# Substitutions in a minibinder against PxpB

The target is the 5-oxoprolinase subunit PxpB from Cyclobacteriaceae.

Target sequence: MDIKLKLIQSRLLEISWPKEISPKTLSEMIEVKRFLEKEYTEGIKEIRMGYHCLSLKLQIEITKEEAEELLEEIQAVKLEIQVPTSKLWTIPVCYDGEWGIDLEKISKIHNLSPEEIIKRHLSPEYLLYFYGFLPGFMYLGGLDETLNTPRKSNPDRSVPAGSVAIGGKQTGIYPSESPGGWHVLGNCPISIFDINQNPPVKAQVNDKIKFKAIDLDEYKELKALSKAGKYQLQHD

Starting binder sequence: HSREAKYAFADAMIRTVEANTKDRSIREEIVWEIRRQARDEDDKEDLLFAVVPILRSFDPYGEDYKNDEVIDRAARLKD

Predicted structure:
Amino acid sequence: MDIKLKLIQSRLLEISWPKEISPKTLSEMIEVKRFLEKEYTEGIKEIRMGYHCLSLKLQIEITKEEAEELLEEIQAVKLEIQVPTSKLWTIPVCYDGEWGIDLEKISKIHNLSPEEIIKRHLSPEYLLYFYGFLPGFMYLGGLDETLNTPRKSNPDRSVPAGSVAIGGKQTGIYPSESPGGWHVLGNCPISIFDINQNPPVKAQVNDKIKFKAIDLDEYKELKALSKAGKYQLQHD
Amino acid sequence: HSREAKYAFADAMIRTVEANTKDRSIREEIVWEIRRQARDEDDKEDLLFAVVPILRSFDPYGEDYKNDEVIDRAARLKD
């Protein structure tokens, strides 16, 4: 594995892979995370994932030498088979009306029709890498590179909950209202995160996400069902 | 005291981000996220732990801002 270990503070380790969004990296991170959770159950309070890093919160302080020994153990981890099951989740997105907020802007940037942008955004099966800073914010990989769009020069103070957007080489869904600089293509009427459910998110790391276009009438219907707790995200 | 140290640490991280992130969109999003995490986390260690993978993920290819330098400087901050 092409990894580095950094003792950020005496109880905080980072294990990092090369800076890229890569399915191979995700597979290695999952196996390393499993190893750590199995072999260091008592020594590690929590592991958090990024696209290409694992952040480890430790029970006790360790030295740089102990961290280097841990790196040697991690390098010896056998990369077995991938996780045997992953689900494909269908996420409804309305690109019409008020929800395609930045579609015309993206259309001009790329010299593509709004319809072609939507087609290319819908086409991939996206891979779920991790949940981010906003509860339920899915960090996905697989955006068609022709849709790569630098963040807005002036970020929005408030991006609506459910906004499906592109920023840099990434796409995702804002699970709640927040500030952001991504370009908004549409809106998902379904709640991705519900603190009153167990688990509070449905899709798991390494699951696949596919967007499905819906019109304004279906958007309103699904939003009402979701608010009433009567709609569940669909999967294969 | 740990709450007070957490917010002082968050402010120091924000100043570090502002000094090392020239893209306004990335800078403002990181600052907003640091402030939000500061409300949610119990102390400065928890705050740093929470934001490291997030700081890495704002520019996953390392093309637009110096997330290594931001994290390195944050790790060296005093109370």

Every structure described here is computed, as is every gain, loss or lack of change in binding; none is measured.

## R24L, I26P and F49W

In the starting binder, R24 hydrogen-bonds to target N154, I26 rests against target R151, and F49 lies among target L12, E46, R48 and S55–K57. Predicted affinity falls sharply, and the mutant cannot be placed reliably on the target. Proline may distort helix 2, or tryptophan may overfill the site at 49.

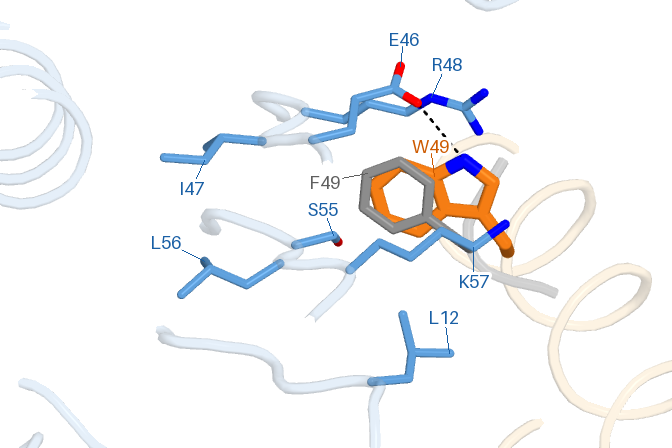
F49W beside target L12, R48 and K57, with the old side chain gray, the new one orange and target residues blue. The close-ups each come from a single predicted structure, whose polar contacts are dashed; only those that persist from model to model count as bonds in the text.

## E33V, F49Q and R56I

Binder E33 grazes target F133, F49 covers target L12, and R56 forms a salt bridge with target E14. Predicted binding is greatly reduced, again without a dependable pose. Losing both an aromatic ring and a charge pair from helix 3 is a plausible cause.

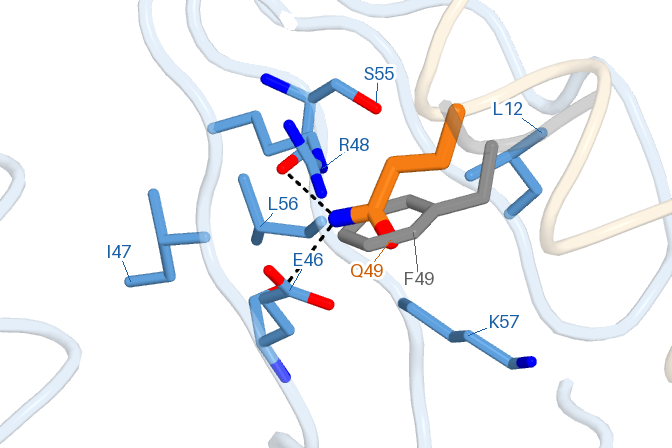
F49Q with target L12, R48 and K57.

## I26V and P53Q

Binder I26 contacts target R151, while P53, in helix 3, only skims target R48–G50. Predicted binding is essentially unchanged, so the starting design remains the parent sequence. V26 keeps its contact, and Q53 reaches target R48, F133 and the M49 backbone. Losses elsewhere, including binder E41's salt bridge to target R48, may offset this.

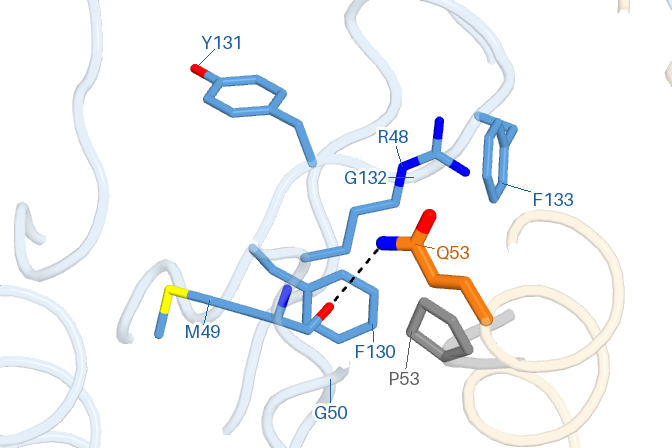
P53Q with target R48, M49 and F133.

## E33Y and P60F

Binder E33 has only its glancing contact with target F133, and the loop residue P60 touches target E20, I21, Y51, H52 and Q170. The mutant comes out ahead in the prediction and becomes the parent sequence. The pose shifts, and F60 extends across these target residues to K19 and K169. Since Y33 makes no lasting contact here, the larger nonpolar surface at 60 is the likelier explanation.

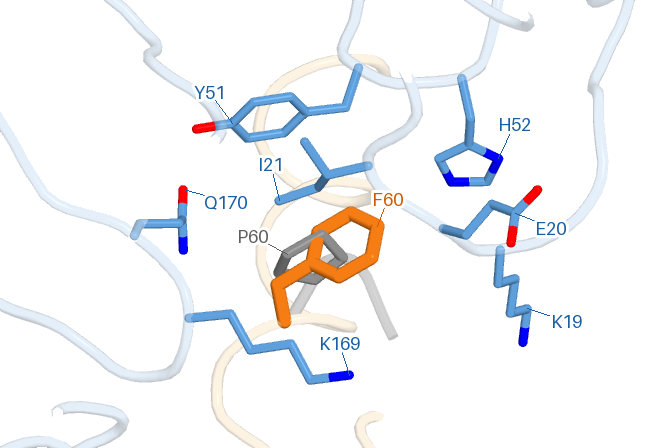
P60F with target K19, I21, Y51 and H52.

## P53Q, G62E and K78L

Binder P53 now rests on target R48, while G62 and K78 have no stable partners. Predicted affinity rises, and all three substitutions are carried forward. In another shifted pose, Q53 adds target F133 and hydrogen bonds to the M49 and Y131 backbones, L78 meets target Q9, and E62 brushes target K19. P53Q appeared earlier in a neutral mutant, so any benefit may depend on its context.

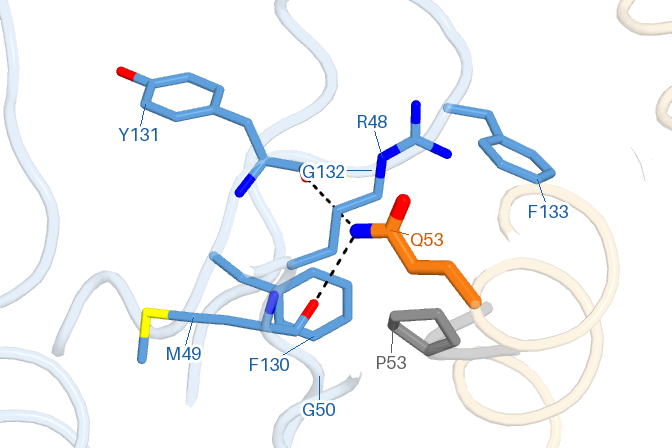
P53Q with target R48, M49, Y131 and F133.

## R36W, E41D and Y61W

Binder R36 contacts target L134, E41 pairs with target R48, and Y61 hydrogen-bonds to target Q170 and W182. This mutant is expected to be a weaker binder. W36 lies against target F133, the shorter D41 loses its salt bridge, and W61, lacking a hydroxyl, keeps neither hydrogen bond. The new packing apparently does not repay the polar losses.

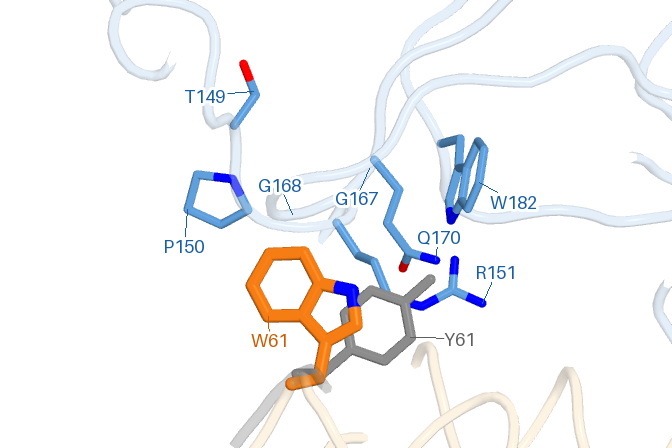
Y61W with target R151, Q170 and W182.

## E29H, F60G and L78K

Binder E29 forms a salt bridge with target R151, F60 covers target K19–I21, Y51 and H52, and L78 touches target Q9. Predicted binding is reduced. H29 trades the salt bridge for contacts with target F133 and P179, G60 leaves its patch nearly bare, and K78 disengages. Any of these could contribute.

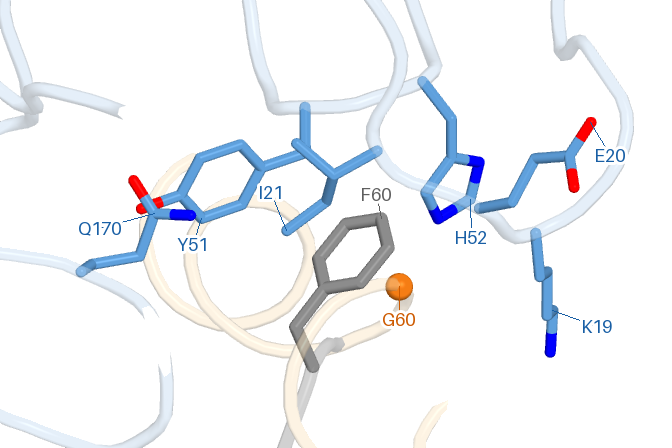
F60G with target K19, I21, Y51 and H52.

## R36Q, Q37A and Y65N

On helix 2, binder R36 contacts target L134 and Q37 contacts target F133; the loop residue Y65 has no steady partner. Predicted binding is improved, making this the parent sequence. Q36 and A37 both sit against target F133, and N65 grazes target K19. Binder Q53 now hydrogen-bonds to target R48 instead of M49, and E62 gains a backbone hydrogen bond to target K19. Smaller, uncharged side chains may suit the nonpolar F133, although no substitution is isolated.

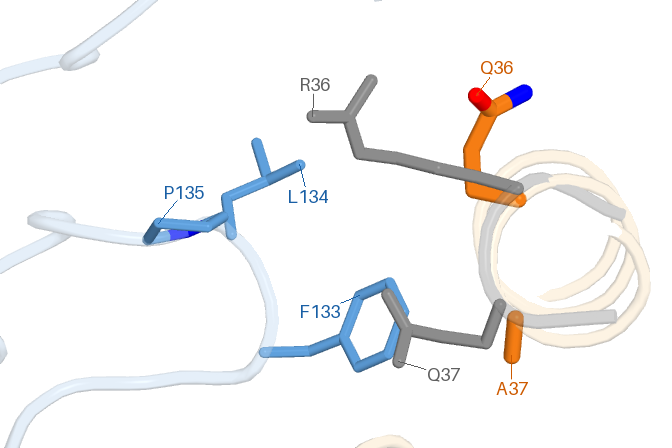
R36Q and Q37A with target F133 and L134.

## D42P, Q53P and F60P

Binder D42 has no regular contact, Q53 engages target R48 and F133, and F60 spans the patch around target Y51. The mutant comes out behind in the prediction. P42 remains unengaged, P53 loses target F133 and the hydrogen bond to R48, and P60 no longer reaches target Y51. The original prolines at 53 and 60 seem to fill these sites less well.

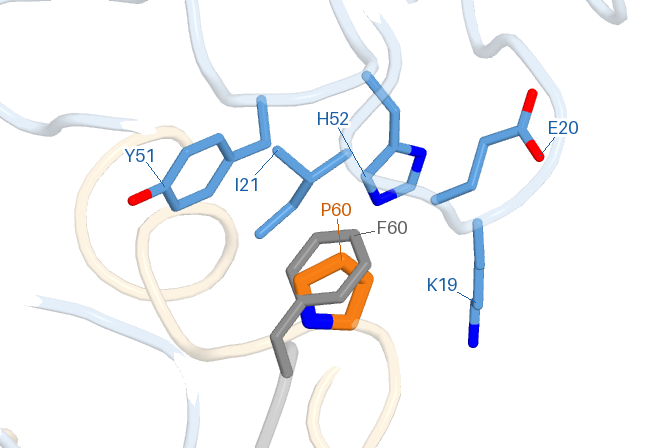
F60P with target I21, Y51 and H52.

## D40F and F49H

Binder D40 lies at the edge of target F133, and F49 sits against target L12, E46, R48, S55 and K57. Predicted affinity holds about level, and the parent sequence is retained. F40 finds no partner, whereas H49 keeps the same neighbours and adds hydrogen bonds to target S55. A flat ring of similar size evidently can serve here, even a polar one.

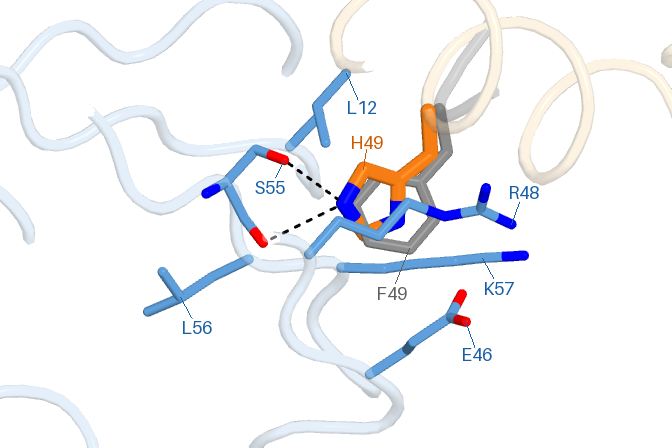
F49H with target L12, R48 and S55.

## Y33I, Q53V and R56S

Binder Y33 by now rests on target F133 and L134, Q53 hydrogen-bonds to target R48, and R56 pairs with target E14. The mutant is expected to be a much weaker binder. I33 and V53 preserve the packing, but the hydrogen bond is gone and S56 cannot reach E14. These polar losses probably account for much of the drop.

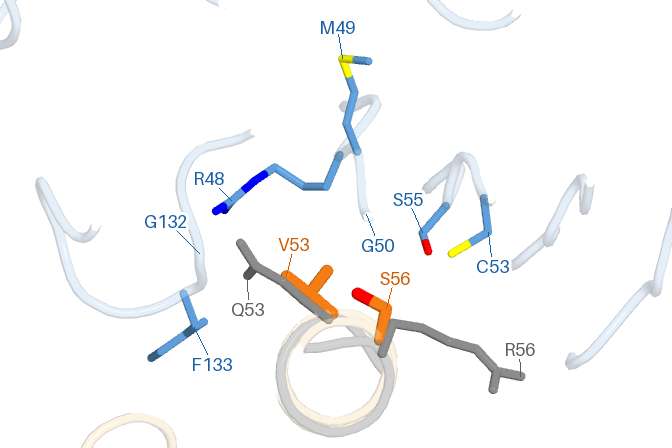
Q53V and R56S with target R48, C53 and F133.

## Q53H and D59M

Binder Q53 bridges target R48 and F133, while D59 hydrogen-bonds to target H52 and, through its backbone, to K19. Predicted affinity falls. H53 exchanges F133 and the R48 hydrogen bond for bonds to the target M49 and Y131 backbones. M59 lies against target K19, Y51 and H52 without either of aspartate's hydrogen bonds. Either exchange may be unfavorable.

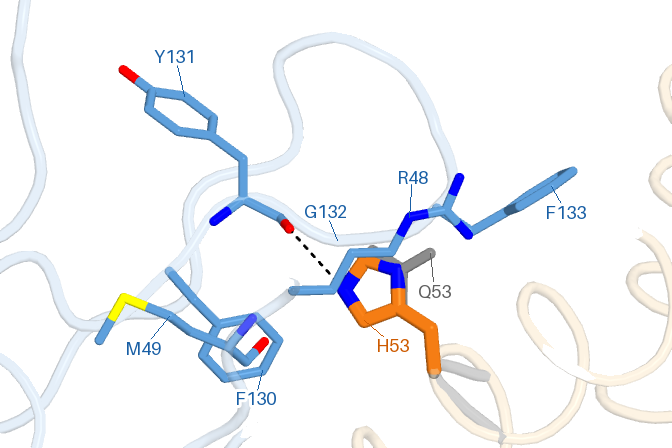
Q53H with target R48, M49, Y131 and F133.

## L48K, F49A and E63K

Binder L48 contacts target Q9 and L12, F49 also covers L12, and E63 skims target K19. In the prediction, the mutant comes out behind. K48 hydrogen-bonds to Q9 but leaves L12, A49 scarcely reaches its neighbours, and K63 stays peripheral. Uncovering the hydrophobic L12 is a likely cost.

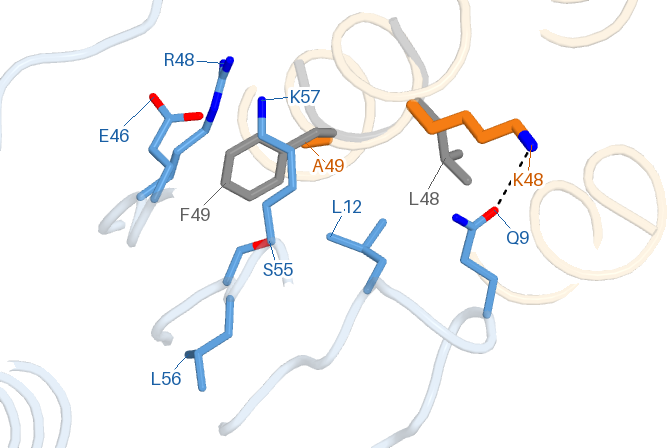
F49A and L48K with target Q9, L12 and R48.

## E28Q, S57A and D72E

Binder E28 touches target P155, S57 touches target F130 and Y139, and D72 pairs with target K6. Predicted binding is about the same, and the parent sequence stays. Q28 and A57 keep their contacts, while E72 loses the salt bridge. This suggests that neither the acid at 28 nor the hydroxyl at 57 is essential, and that the K6 pairing is dispensable.

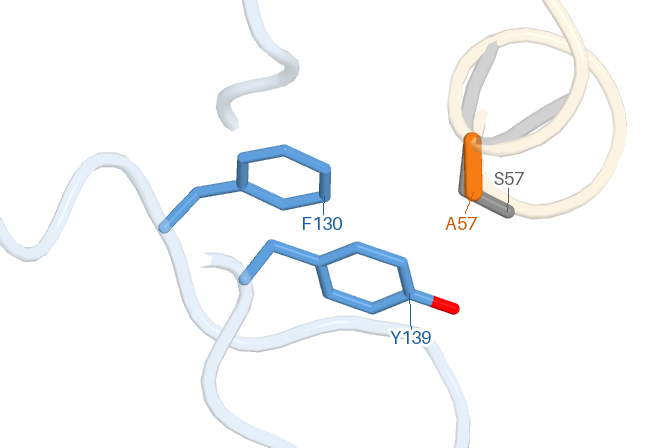
S57A with target F130 and Y139.

## I54K, F60Y and I71W

Binder I54 lies against target F133, F60 occupies the patch around target I21 and Y51, and I71 contacts target I8. Predicted affinity falls steeply. K54 leaves F133 and Y60 loses stable contact altogether, although W71 keeps I8 and adds target E14. A charge beside F133 or an extra hydroxyl at 60 may disturb the fit.

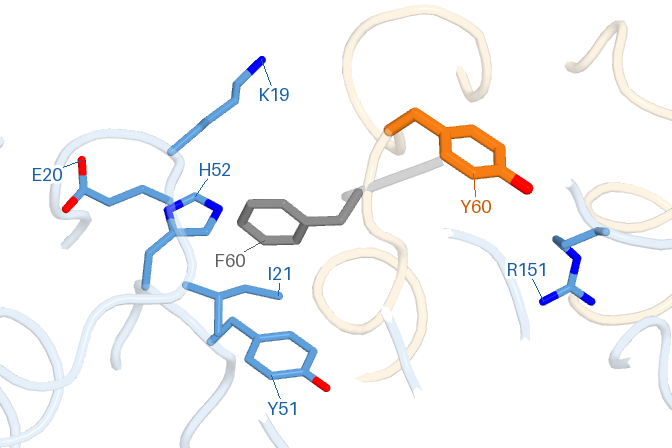
F60Y with target I21, Y51 and H52.

## D40P and R56L

Binder D40 is only marginally in contact with target F133, while R56 pairs with target E14 and lies against C53. The mutant is expected to bind more weakly. P40 has no partner, and L56 touches target G50 and C53 but not E14. Binder D68 also ends up near E14, acid beside acid. Every mutant lacking R56 is predicted to bind less well, which points to its charge and reach, though it is never replaced alone.

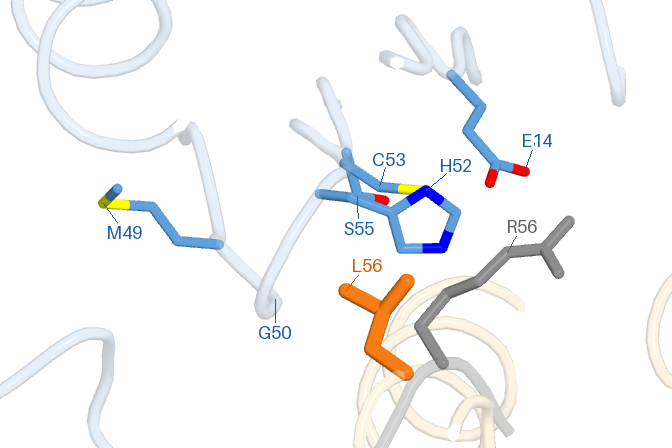
R56L with target E14, G50 and C53.

## The best design

The best design carries E33Y, R36Q, Q37A, P53Q, P60F, G62E, Y65N and K78L. Its predicted binding is greatly improved over the start, and its interface is modelled with confidence.

Final binder sequence: HSREAKYAFADAMIRTVEANTKDRSIREEIVWYIRQAARDEDDKEDLLFAVVQILRSFDFYEEDNKNDEVIDRAARLLD

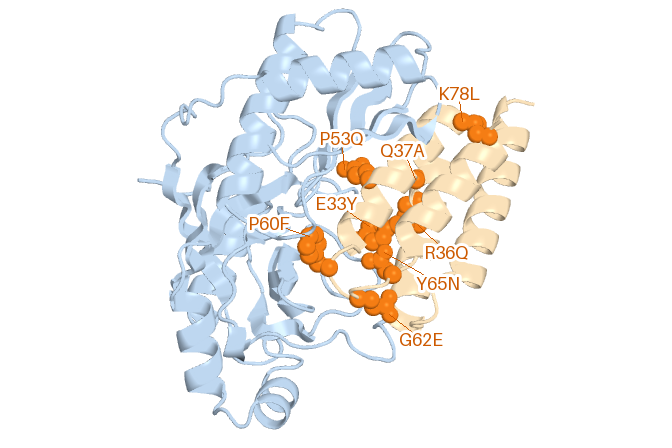
The final complex, with the target pale blue, the binder pale orange and the side chains changed from the start as orange spheres.

## What the predictions favor

Because substitutions come in groups, these preferences are inferences. On binder helix 3, the predictions favor leucine at 48 and a phenylalanine-sized ring at 49 over target L12, glutamine at 53 between target R48 and F133, and arginine at 56 opposite target E14. In the following loop, they favor D59 beside target H52, F60 against target I21 and Y51, and Y61 hydrogen-bonded to target Q170 and W182.

Target F133 is best surrounded by uncharged side chains, here binder Y33, Q36, A37 and I54, while target R151 pairs with binder E29. Positions 28, 57 and 72 appear to tolerate conservative changes.

The predictions argue against removing the arginine at 56, placing a charge at 54, or using tryptophan, glutamine or alanine at 49. They also disfavor proline, valine or histidine at 53, glycine, proline or tyrosine at 60, and trading the hydrogen bonds at 59 and 61 for bulk alone.